# A nanobody against a Myxococcales carrier domain

The surface this nanobody covers is made of helices and neighboring loops on a carrier domain-containing protein from Myxococcales. It mixes exposed hydrophobic side chains with polar and acidic ones. All structures and binding outcomes here come from computation, and none has been measured.

Target sequence: MIARKDAYEIVLESLKEVFAQIGTPPPESLGEQTVLVGTDAVLDSLGVVQLIVEVEQRVESTHGVSITLANDKAMSARNSPFRTVGVLADHVIATAEEAAS

Starting nanobody: QVQLQESGGGLVQPGGSLRLSCAASGDLSSDTLAGWYRQSPGKQRELVATINSGRNAVHVYSVKGRFTISRENAKNAWYLQMNSLKPEDTGVYYCHAMSDMEIPSWGQGTQVTVSS

The predicted pose of the binder on its target:
């Protein structure tokens, strides 16, 4: 479906695009551990939503898979699937697998 | 604890327009994201648009250019202007408010039906 490396690259490129759109310089380094939600988050709450929307679009444009990451279940989850870049990449894969089943 | 009430739903032909309104009772913090979700039959509620207190907004790509979220902080109200409606926009629309992305408040939902 979507390789983990590809999901990670989609999330990273989407994050870079969000920083470009809001006009804020990105942190010096971005990687698996980059925090998106909570303490030390690199984006505010609107920025996180913007990232999620950008990731959804990029998955569809690059892999032809329509996924919904911003749904009631995910936005209400006690352990947010958006906590870090790495966790979000894993969530992309899981969501794409659910859509195929 | 914030209570939300939607209005403005209905039946409309493809290409038509509707304007949804959400009224909030209770205190909203300045960091509250206000938004709209929709639920199609057999699916989970999914984001349509969200807007912060500074009126910066994000719309999902499927509605970009057709739907516009707006917000009146003084009235504790926000709106979804829906133009160029398509049958796939049919669903129950819920207003939504959340601080810190942890415990959202939901309205009861308003039906939007796009059918010829």
């Amino acid at each position: 479906m979507i390789a983990r490396k590809d999901a990670y690259e989609i999330v990273l490129e989407s994050l870079k695009e969000v920083f470009a759109q809001i006009g804020t310089p990105p942190p010096e380094s971005l990687g698996e551990q980059t925090v998106l939600v909570g303490t030390d988050a690199v984006l505010d709450s609107l920025g996180v939503v913007q990232l999620i929307v950008e990731v959804e679009q990029r998955v569809e444009s690059t892999h032809g898979v329509s996924i919904t990451l911003a749904n009631d279940k995910a936005m209400s989850a006690r352990n947010s699937p958006f906590r870090t870049v790495g966790v979000l990449a894993d969530h992309v894969i899981a969501t794409a697998e659910e859509a195929a089943s | 604890q914030v209570q939300l009430q939607e209005s403005g739903g209905g039946l409309v032909q493809p290409g038509g327009s509707l304007r949804l309104s959400c009224a909030a009772s209770g205190d909203l913090s300045s960091d509250t994201l206000a938004g709209w979700y929709r639920q199609s039959p057999g699916k989970q509620r999914e984001l349509v648009a969200t807007i912060n207190s500074g009126r910066n907004a994000v719309h999902v790509y499927s509605v970009k250019g057709r739907f516009t979220i707006s917000r009146e902080n003084a009235k504790n109200a926000w709106y979804l202007q829906m133009n160029s409606l398509k049958p796939e926009d049919t669903g129950v629309y819920y207003c939504h408010a959340m601080s810190d992305m942890e415990i959202p408040s939901w309205g009861q939902g308003t039906q939007v039906t796009v059918s010829s």

Residues are numbered sequentially along each chain, with no antibody numbering scheme. At the start, the binder's CDR1 and CDR2 loops lie against the target helix running from Ser45 to Gln57, and CDR3 reaches target Met75. The binder's framework also takes part, with Arg45 forming a salt bridge to target Asp72. Each mutant is built on the current lead, initially the starting nanobody, and compared with it. All mutations are in the binder.

Mutant 1. Is Val58 to Asn a good idea or a bad idea for binding? Prediction: a bad idea, as binding drops sharply. In CDR2, Val58 rests against target Leu46, Val49, Gln50 and Val53, a largely hydrophobic stretch of helix. Asparagine is similar in size, but its amide needs hydrogen-bond partners that such a surface probably cannot supply. The mutant cannot be placed on the target with confidence, so its contacts are unknown. The starting design remains the current lead.

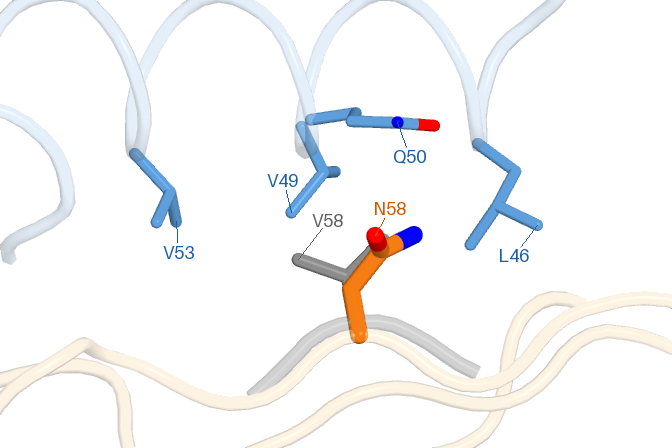
Val58 to Asn, laid onto the earlier design's pose beside target Leu46, Val49, Gln50 and Val53, with the old side chain gray, the new one orange and target residues blue. In every panel, a dashed line is a polar contact in that particular model; the text goes by what most predictions agree on, which may be fewer bonds.

Mutant 2. Do Asp31 to His and Asn52 to Leu together compromise binding? Prediction: yes, severely. Position 31 in CDR1 only grazes target Ser45 with either side chain. In CDR2, Leu52 settles against target Leu46, which Asn52 merely brushes, and binder Met101 gains contact with target Val37. These added hydrophobic contacts do not explain the loss, and neither mutation can be singled out. Both are dropped.

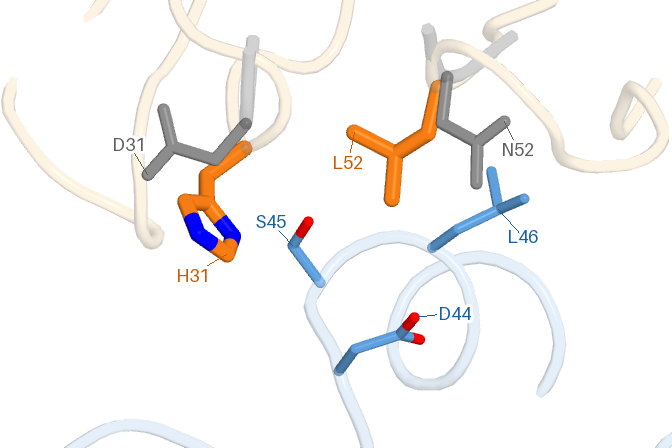
Asn52 to Leu and Asp31 to His, with target Asp44, Ser45 and Leu46.

Mutant 3. After Ala57 to Thr and Pro104 to Ile, does binding go down? Prediction: no, it goes up. Position 57 in CDR2 stays at the fringe of target Leu46, while position 104 in CDR3 gives up a faint contact with target Ser76. The larger changes lie elsewhere. Binder Tyr37 gains a hydrogen bond to the backbone of target Ala70, binder Thr50 meets target Leu46, and binder Tyr61 leans on target Glu54. Meanwhile, binder Arg45 and Leu47 lose their backbone hydrogen bonds to the target, and Leu47 leaves Ala70. The pair may work by reseating the nanobody, though the credit cannot be divided. This mutant becomes the current lead.

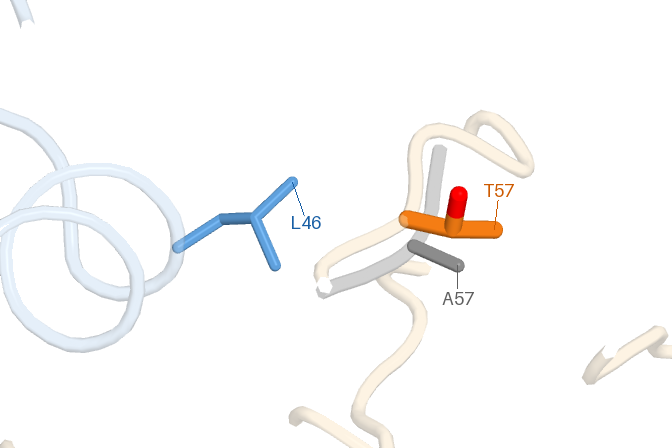
Ala57 to Thr, with target Leu46.

Mutant 4. Is binding better after Asp100 to Asn and Ile103 to Arg, or not? Prediction: it is worse. Both positions are in CDR3. Residue 100 remains a marginal neighbor of target Val37 and Ser45. Ile103 lies against target Met75 and shares a backbone hydrogen bond with it, whereas Arg103 keeps only a glancing contact. Binder Thr50 and Tyr61 also lose their newly gained packing. A long, charged side chain is plausibly a poor partner for methionine, but Asn100 may contribute too. Neither mutation is kept.

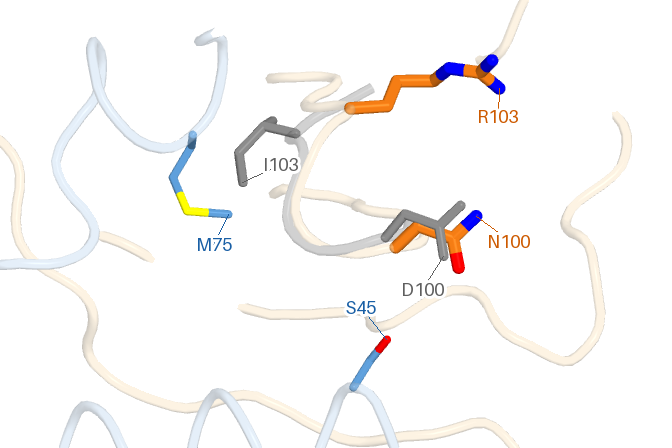
Ile103 to Arg and Asp100 to Asn, with target Ser45 and Met75.

Mutant 5. If Val58 to Ala were built, would it beat the current lead? Prediction: probably not; it falls far short. Alanine still reaches target Val49 and Gln50 but no longer Leu46 or Val53. Binder Thr50 also leaves target Leu46, and binder Tyr61 loses both its packing and its hydrogen bond with target Glu54. Together with the asparagine result, this suggests that position 58 needs enough bulk as well as nonpolar character. Valine stays.

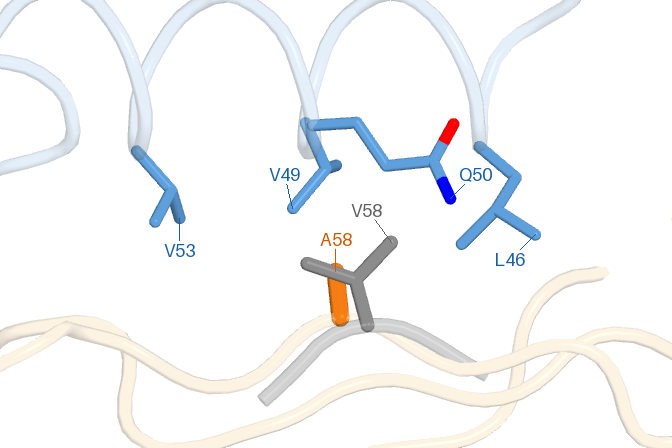
Val58 to Ala, with target Leu46, Val49, Gln50 and Val53.

Mutant 6. How does Glu102 to Ile compare with the current lead in affinity? Prediction: it outperforms the lead. In CDR3, Glu102 only skims target Met75, and isoleucine skims both Met75 and Ala77. No firm new contact accounts for the gain. One possibility is that removing a charge beside these nonpolar residues makes the edge of the interface easier to shield from water. The mutant becomes the current lead, carrying Thr57, Ile102 and Ile104.

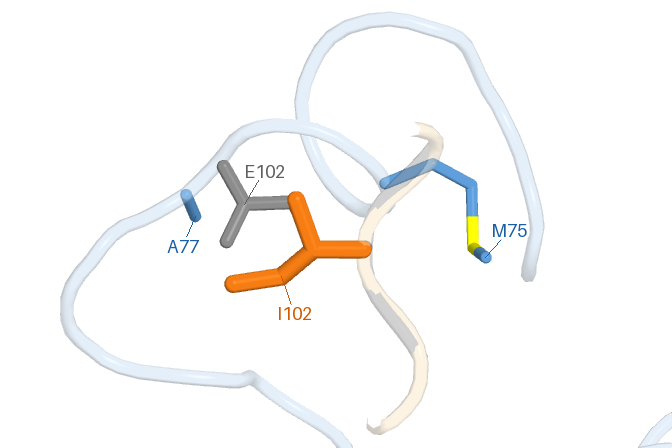
Glu102 to Ile, with target Met75 and Ala77.

Mutant 7. Is pairing Leu33 to Arg with Asp100 to Glu a good idea or a bad one? Prediction: a bad one, with a steep drop in binding. Like Leu33, the CDR1 arginine lies against target Ser45 and Leu46, and it adds a hydrogen bond to Ser45. Glu100 keeps a faint contact with Ser45 but none with target Val37. However, binder Thr50 and Asn52, which both rest on target Leu46 in the current lead, lose that packing. Arginine may crowd this region, although Glu100 could share responsibility. The pair is discarded.

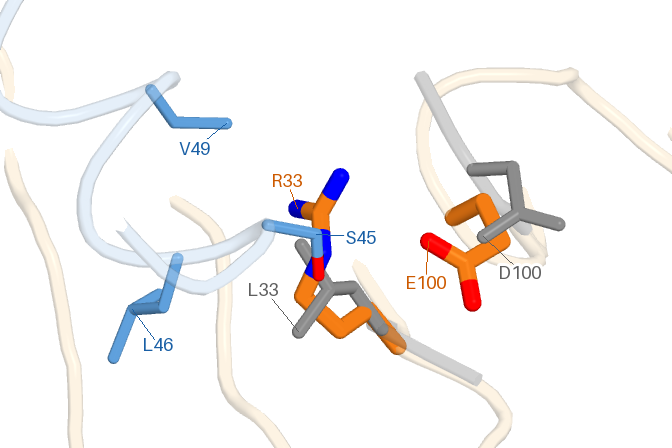
Leu33 to Arg and Asp100 to Glu, with target Ser45, Leu46 and Val49.

Mutant 8. Do Thr50 to Asn and Asp100 to Leu compromise binding? Prediction: yes, binding weakens. Position 50 in CDR2 trades contact with target Leu46 for contact with Val49. Leu100, despite being hydrophobic, engages target Val37 and Ser45 no more closely than aspartate does. Threonine's small, branched side chain may suit Leu46 better than an amide, but the two mutations cannot be separated. The current lead stands.

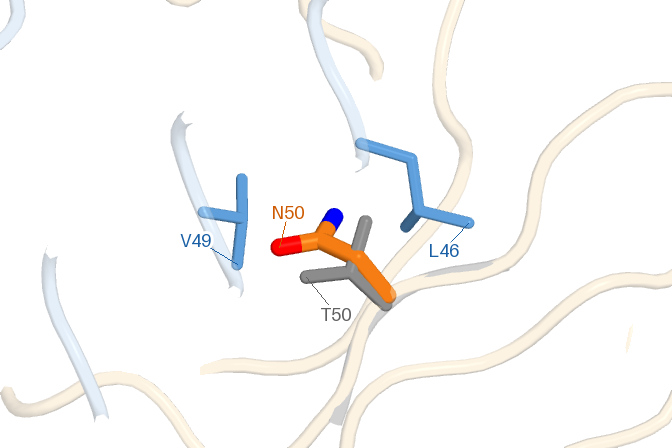
Thr50 to Asn, with target Leu46 and Val49.

Mutant 9. After Leu33 to Thr, does binding go down? Prediction: no, it stays about level. Leucine lies against target Ser45 and Leu46, while the shorter threonine only brushes Ser45. No other contact changes, so the packing that Leu33 provides appears dispensable, perhaps because CDR2 still covers target Leu46. With no gain from the mutation, Leu33 is retained.

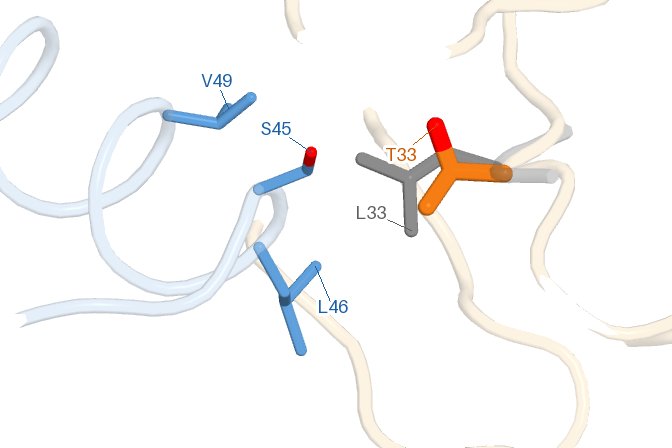
Leu33 to Thr, with target Ser45, Leu46 and Val49.

Mutant 10. Is binding better after Thr57 to Met and Val58 to His, or not? Prediction: it is much worse. Met57 remains peripheral to target Leu46. His58 keeps target Gln50 but loses Leu46, Val49 and Val53, all of valine's hydrophobic partners. Binder Thr50 and Asn52 come off Leu46 too, and binder Met101 shifts from target Val37 to Ile52. Binder Val60 and Asp100 pick up target Val53 and Val37, respectively, without compensating. The polar ring at 58 is the likelier cause, given the earlier mutants there, though it is not tested alone. Both mutations are dropped.

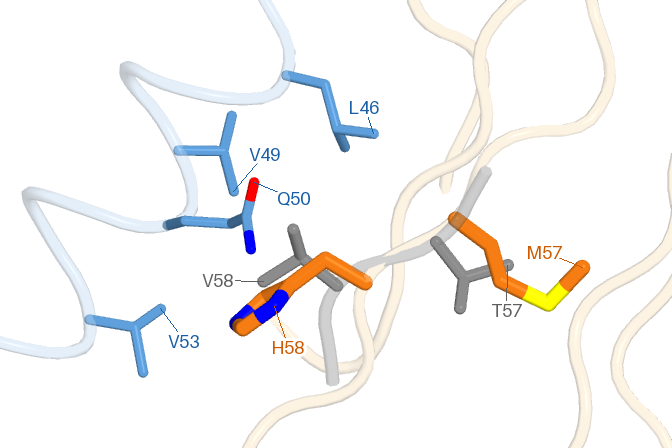
Val58 to His and Thr57 to Met, with target Leu46, Val49, Gln50 and Val53.

Mutant 11. If Thr50 to Asp with Ile103 to Pro were built, would it beat the current lead? Prediction: probably not; it trails by a wide margin. Asp50 moves from target Leu46 to Val49, placing a charge against a hydrocarbon surface. Pro103 still touches target Met75, but the backbone hydrogen bond disappears, consistent with proline's lack of an amide hydrogen. Binder Tyr37 loses its bond to target Ala70, while binder Gln44 and Glu46 gain contact with target Asn71 and Thr68. Either mutation could do the damage, and neither is carried forward.

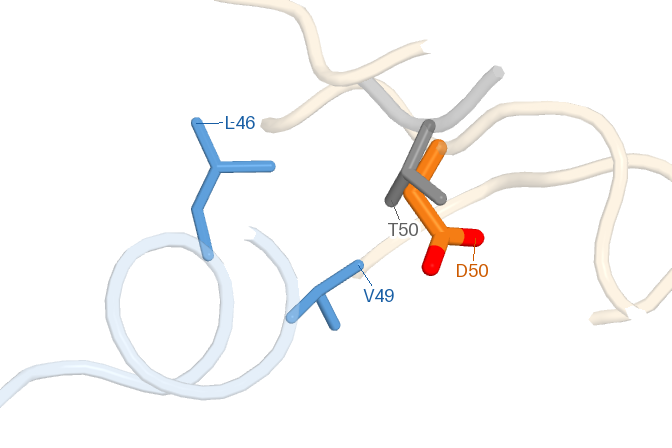
Thr50 to Asp, with target Leu46 and Val49.

Mutant 12. How does Asn56 to Tyr compare with the current lead in affinity? Prediction: the two match closely. Both side chains make only passing contact with target Leu46, and the rest of the interface is unchanged. This CDR2 position seems to sit far enough out that an aromatic ring neither helps nor interferes. Asn56 stays.

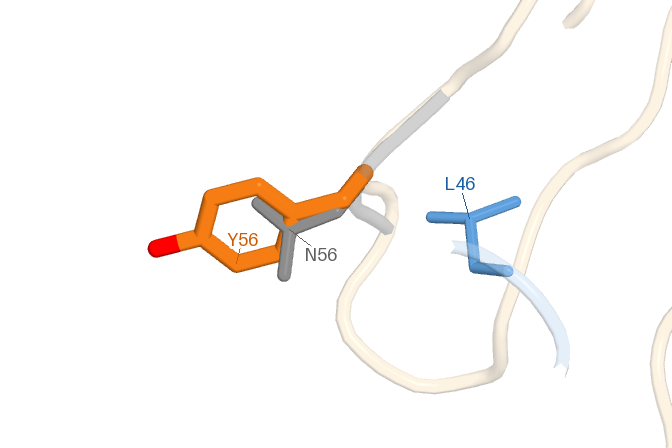
Asn56 to Tyr, with target Leu46.

Mutant 13. Is Val58 to Tyr a good idea or a bad idea for binding? Prediction: a bad idea, as affinity falls steeply. Tyrosine keeps target Leu46, Gln50 and Val53 but misses Val49. Around it, binder Asn52 loses target Leu46, binder Tyr61 loses target Val53, and binder Met101 exchanges target Ser45 for Ile52. The large ring probably props its neighbors away from the helix. Smaller, larger and more polar replacements all fare poorly here, pointing to a close fit for valine, which is retained.

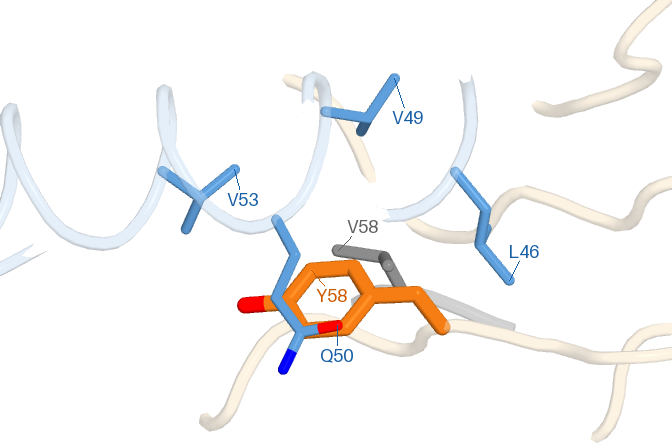
Val58 to Tyr, with target Leu46, Val49, Gln50 and Val53.

Mutant 14. Does Met98 to Trp compromise binding? Prediction: yes, greatly. Met98 in CDR3 rests on target Met75, and tryptophan keeps that contact while adding target Val49. At the same time, binder Met101 loses target Phe82 and binder Asn52 loses target Leu46. The rigid indole may take up room that its neighbors need, where flexible methionine can adapt. Met98 is kept.

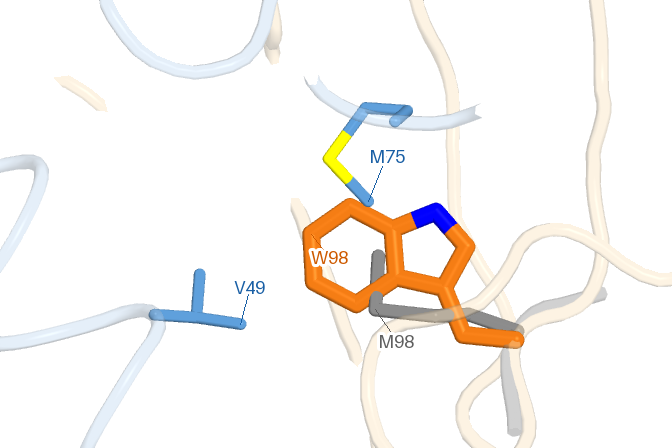
Met98 to Trp, with target Val49 and Met75.

Mutant 15. After Ile103 to Tyr, does binding go down? Prediction: yes, a long way. The backbone hydrogen bond to target Met75 survives, but the side chain now lies on target Ser76 instead of Met75. Binder Thr50 and Asn52 also lose their hold on target Leu46. Since this mutation stands alone, it suggests that the backbone bond is not enough and that isoleucine's fit against methionine matters. Ile103 remains.

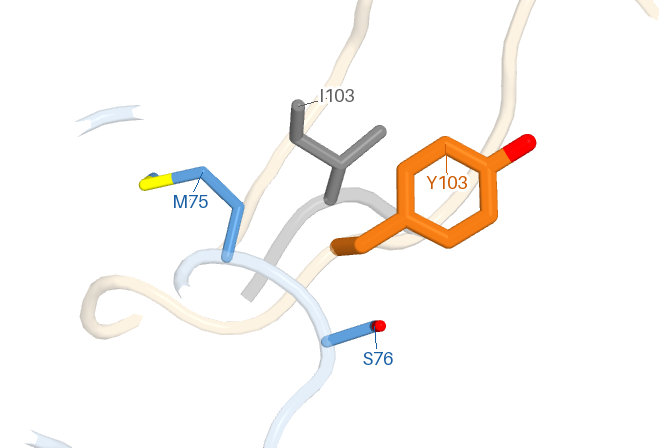
Ile103 to Tyr, with target Met75 and Ser76.

Mutant 16. Is binding better after Met101 to Lys, or not? Prediction: it is far worse. In the current lead, this CDR3 methionine nestles among target Val37, Ser45, Val48, Val49, Met75 and Phe82. Lysine keeps only Val37. It is similarly long and flexible, but burying its charge in this hydrophobic pocket is probably too costly. The framework regains backbone bonds seen in the starting design, while binder Tyr37, Thr50 and Tyr61 lose contacts with target Ala70, Leu46 and Val53, respectively. The mutation is discarded.

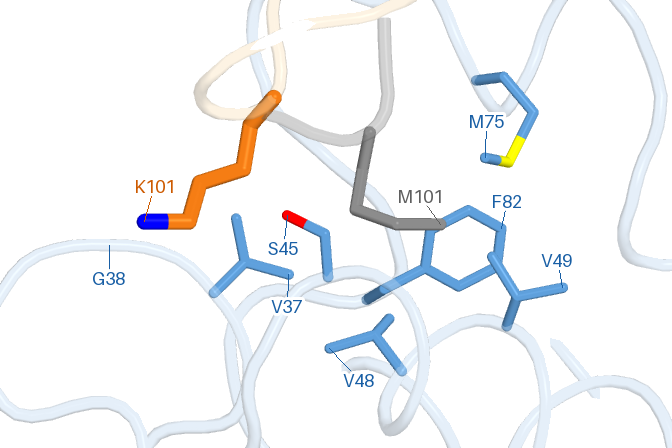
Met101 to Lys, with target Val37, Gly38, Ser45, Val48, Val49, Met75 and Phe82.

Mutant 17. If Thr50 to Phe with Ile103 to Tyr were built, would it beat the current lead? Prediction: probably not; it falls well short. Phe50 contacts target Val49 in place of Leu46. Tyr103 scarcely reaches target Met75 and here loses the backbone bond as well. Binder Leu47 regains target Ala70, but the salt bridge from binder Arg45 to target Asp72 breaks, and binder Met101 leaves target Ser45. Tyr103 already carries a large predicted penalty alone, so Phe50 offers no rescue, and its own effect is unclear. Neither is kept.

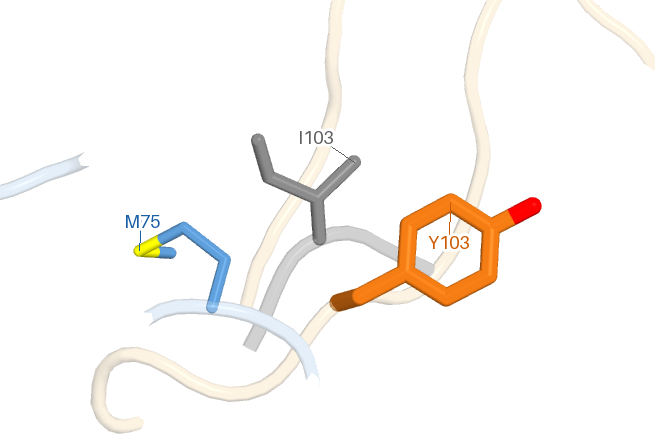
Ile103 to Tyr, with target Met75.

Mutant 18. How does Asn52 to Tyr with Ile103 to Trp compare with the current lead in affinity? Prediction: it falls far below the lead. Tyr52 still rests on target Leu46 and Trp103 on target Met75, but the backbone bond to Met75 is gone, as is the bond from binder Tyr37 to target Ala70. Binder Met101 slips from target Val37 and Ser45 toward Ile52, and binder Asp100 moves onto target Val37. Either large ring could be upsetting the fit. The current lead stands.

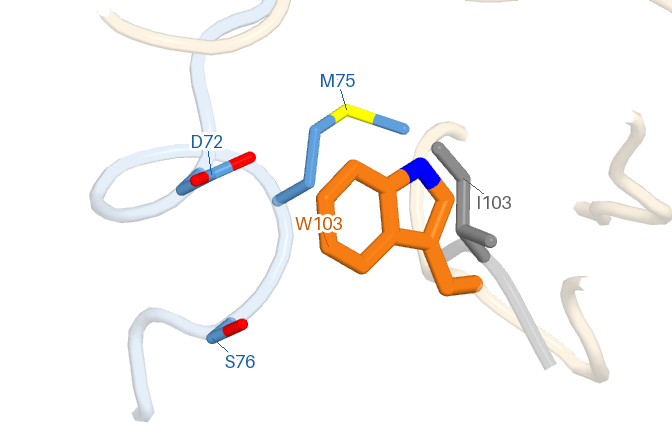
Ile103 to Trp, with target Asp72, Met75 and Ser76.

Mutant 19. Is Asn52 to Met a good idea or a bad idea for binding? Prediction: a bad idea, with a large loss. Asn52 sits against target Leu46, whereas methionine only grazes Asp44 and Leu46. Binder Thr50 loses target Leu46 as well, and binder Met101 loses target Ser45. Leucine and tyrosine at 52 also appear only in mutants predicted to be much weaker, so the compact, polar asparagine may help shape CDR2 in a way that more hydrophobic residues cannot. Asn52 stays.

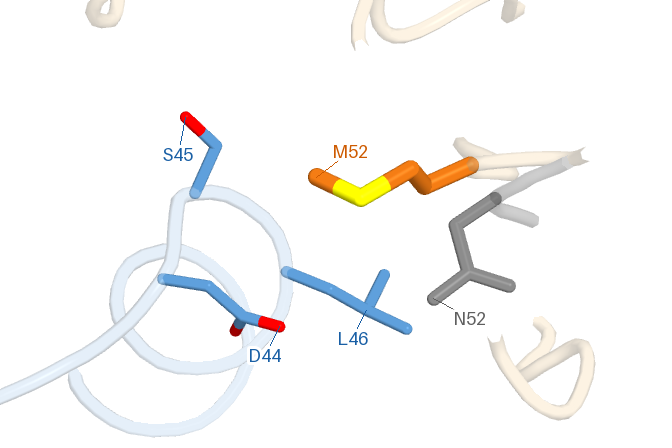
Asn52 to Met, with target Asp44, Ser45 and Leu46.

The best design overall is mutant 6, which carries Ala57 to Thr, Glu102 to Ile and Pro104 to Ile. It is predicted to bind far better than the starting nanobody, and its interface is modelled with confidence.

Final nanobody: QVQLQESGGGLVQPGGSLRLSCAASGDLSSDTLAGWYRQSPGKQRELVATINSGRNTVHVYSVKGRFTISRENAKNAWYLQMNSLKPEDTGVYYCHAMSDMIIISWGQGTQVTVSS

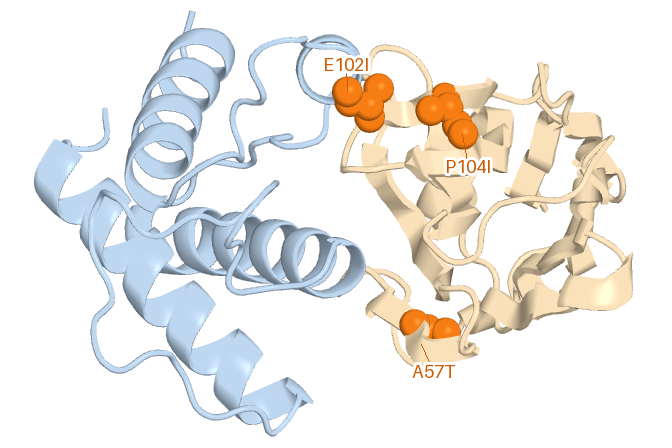
The whole final complex, with the target pale blue, the binder pale orange and the side chains that differ from the start as orange spheres.

What does this target want from a binder? The predictions favor closely fitting, nonaromatic side chains on two hydrophobic areas. On the target helix bearing Leu46, Val49 and Val53, they favor a compact, branched valine at binder position 58, supported by Asn52 and, less certainly, Thr50. Around target Met75, they favor flexible methionines at binder positions 98 and 101, the latter filling the pocket toward target Phe82, and an isoleucine at 103 that provides both packing and a backbone hydrogen bond. In the binder's framework, Tyr37, Arg45 and Tyr61 make polar links to target Ala70, Asp72 and Glu54, though none is tested by mutation.

The predicted gains come from the margins: isoleucine in place of glutamate at binder position 102, and Thr57 with Ile104 as a pair. Position 33 tolerates threonine and position 56 tolerates tyrosine, while position 100 is never changed alone. The predictions argue against a charge at 101, a smaller or more polar residue at 58, greater hydrophobic bulk at 52, and large rings at 58, 98 or 103, even when the replacement makes a new contact of its own.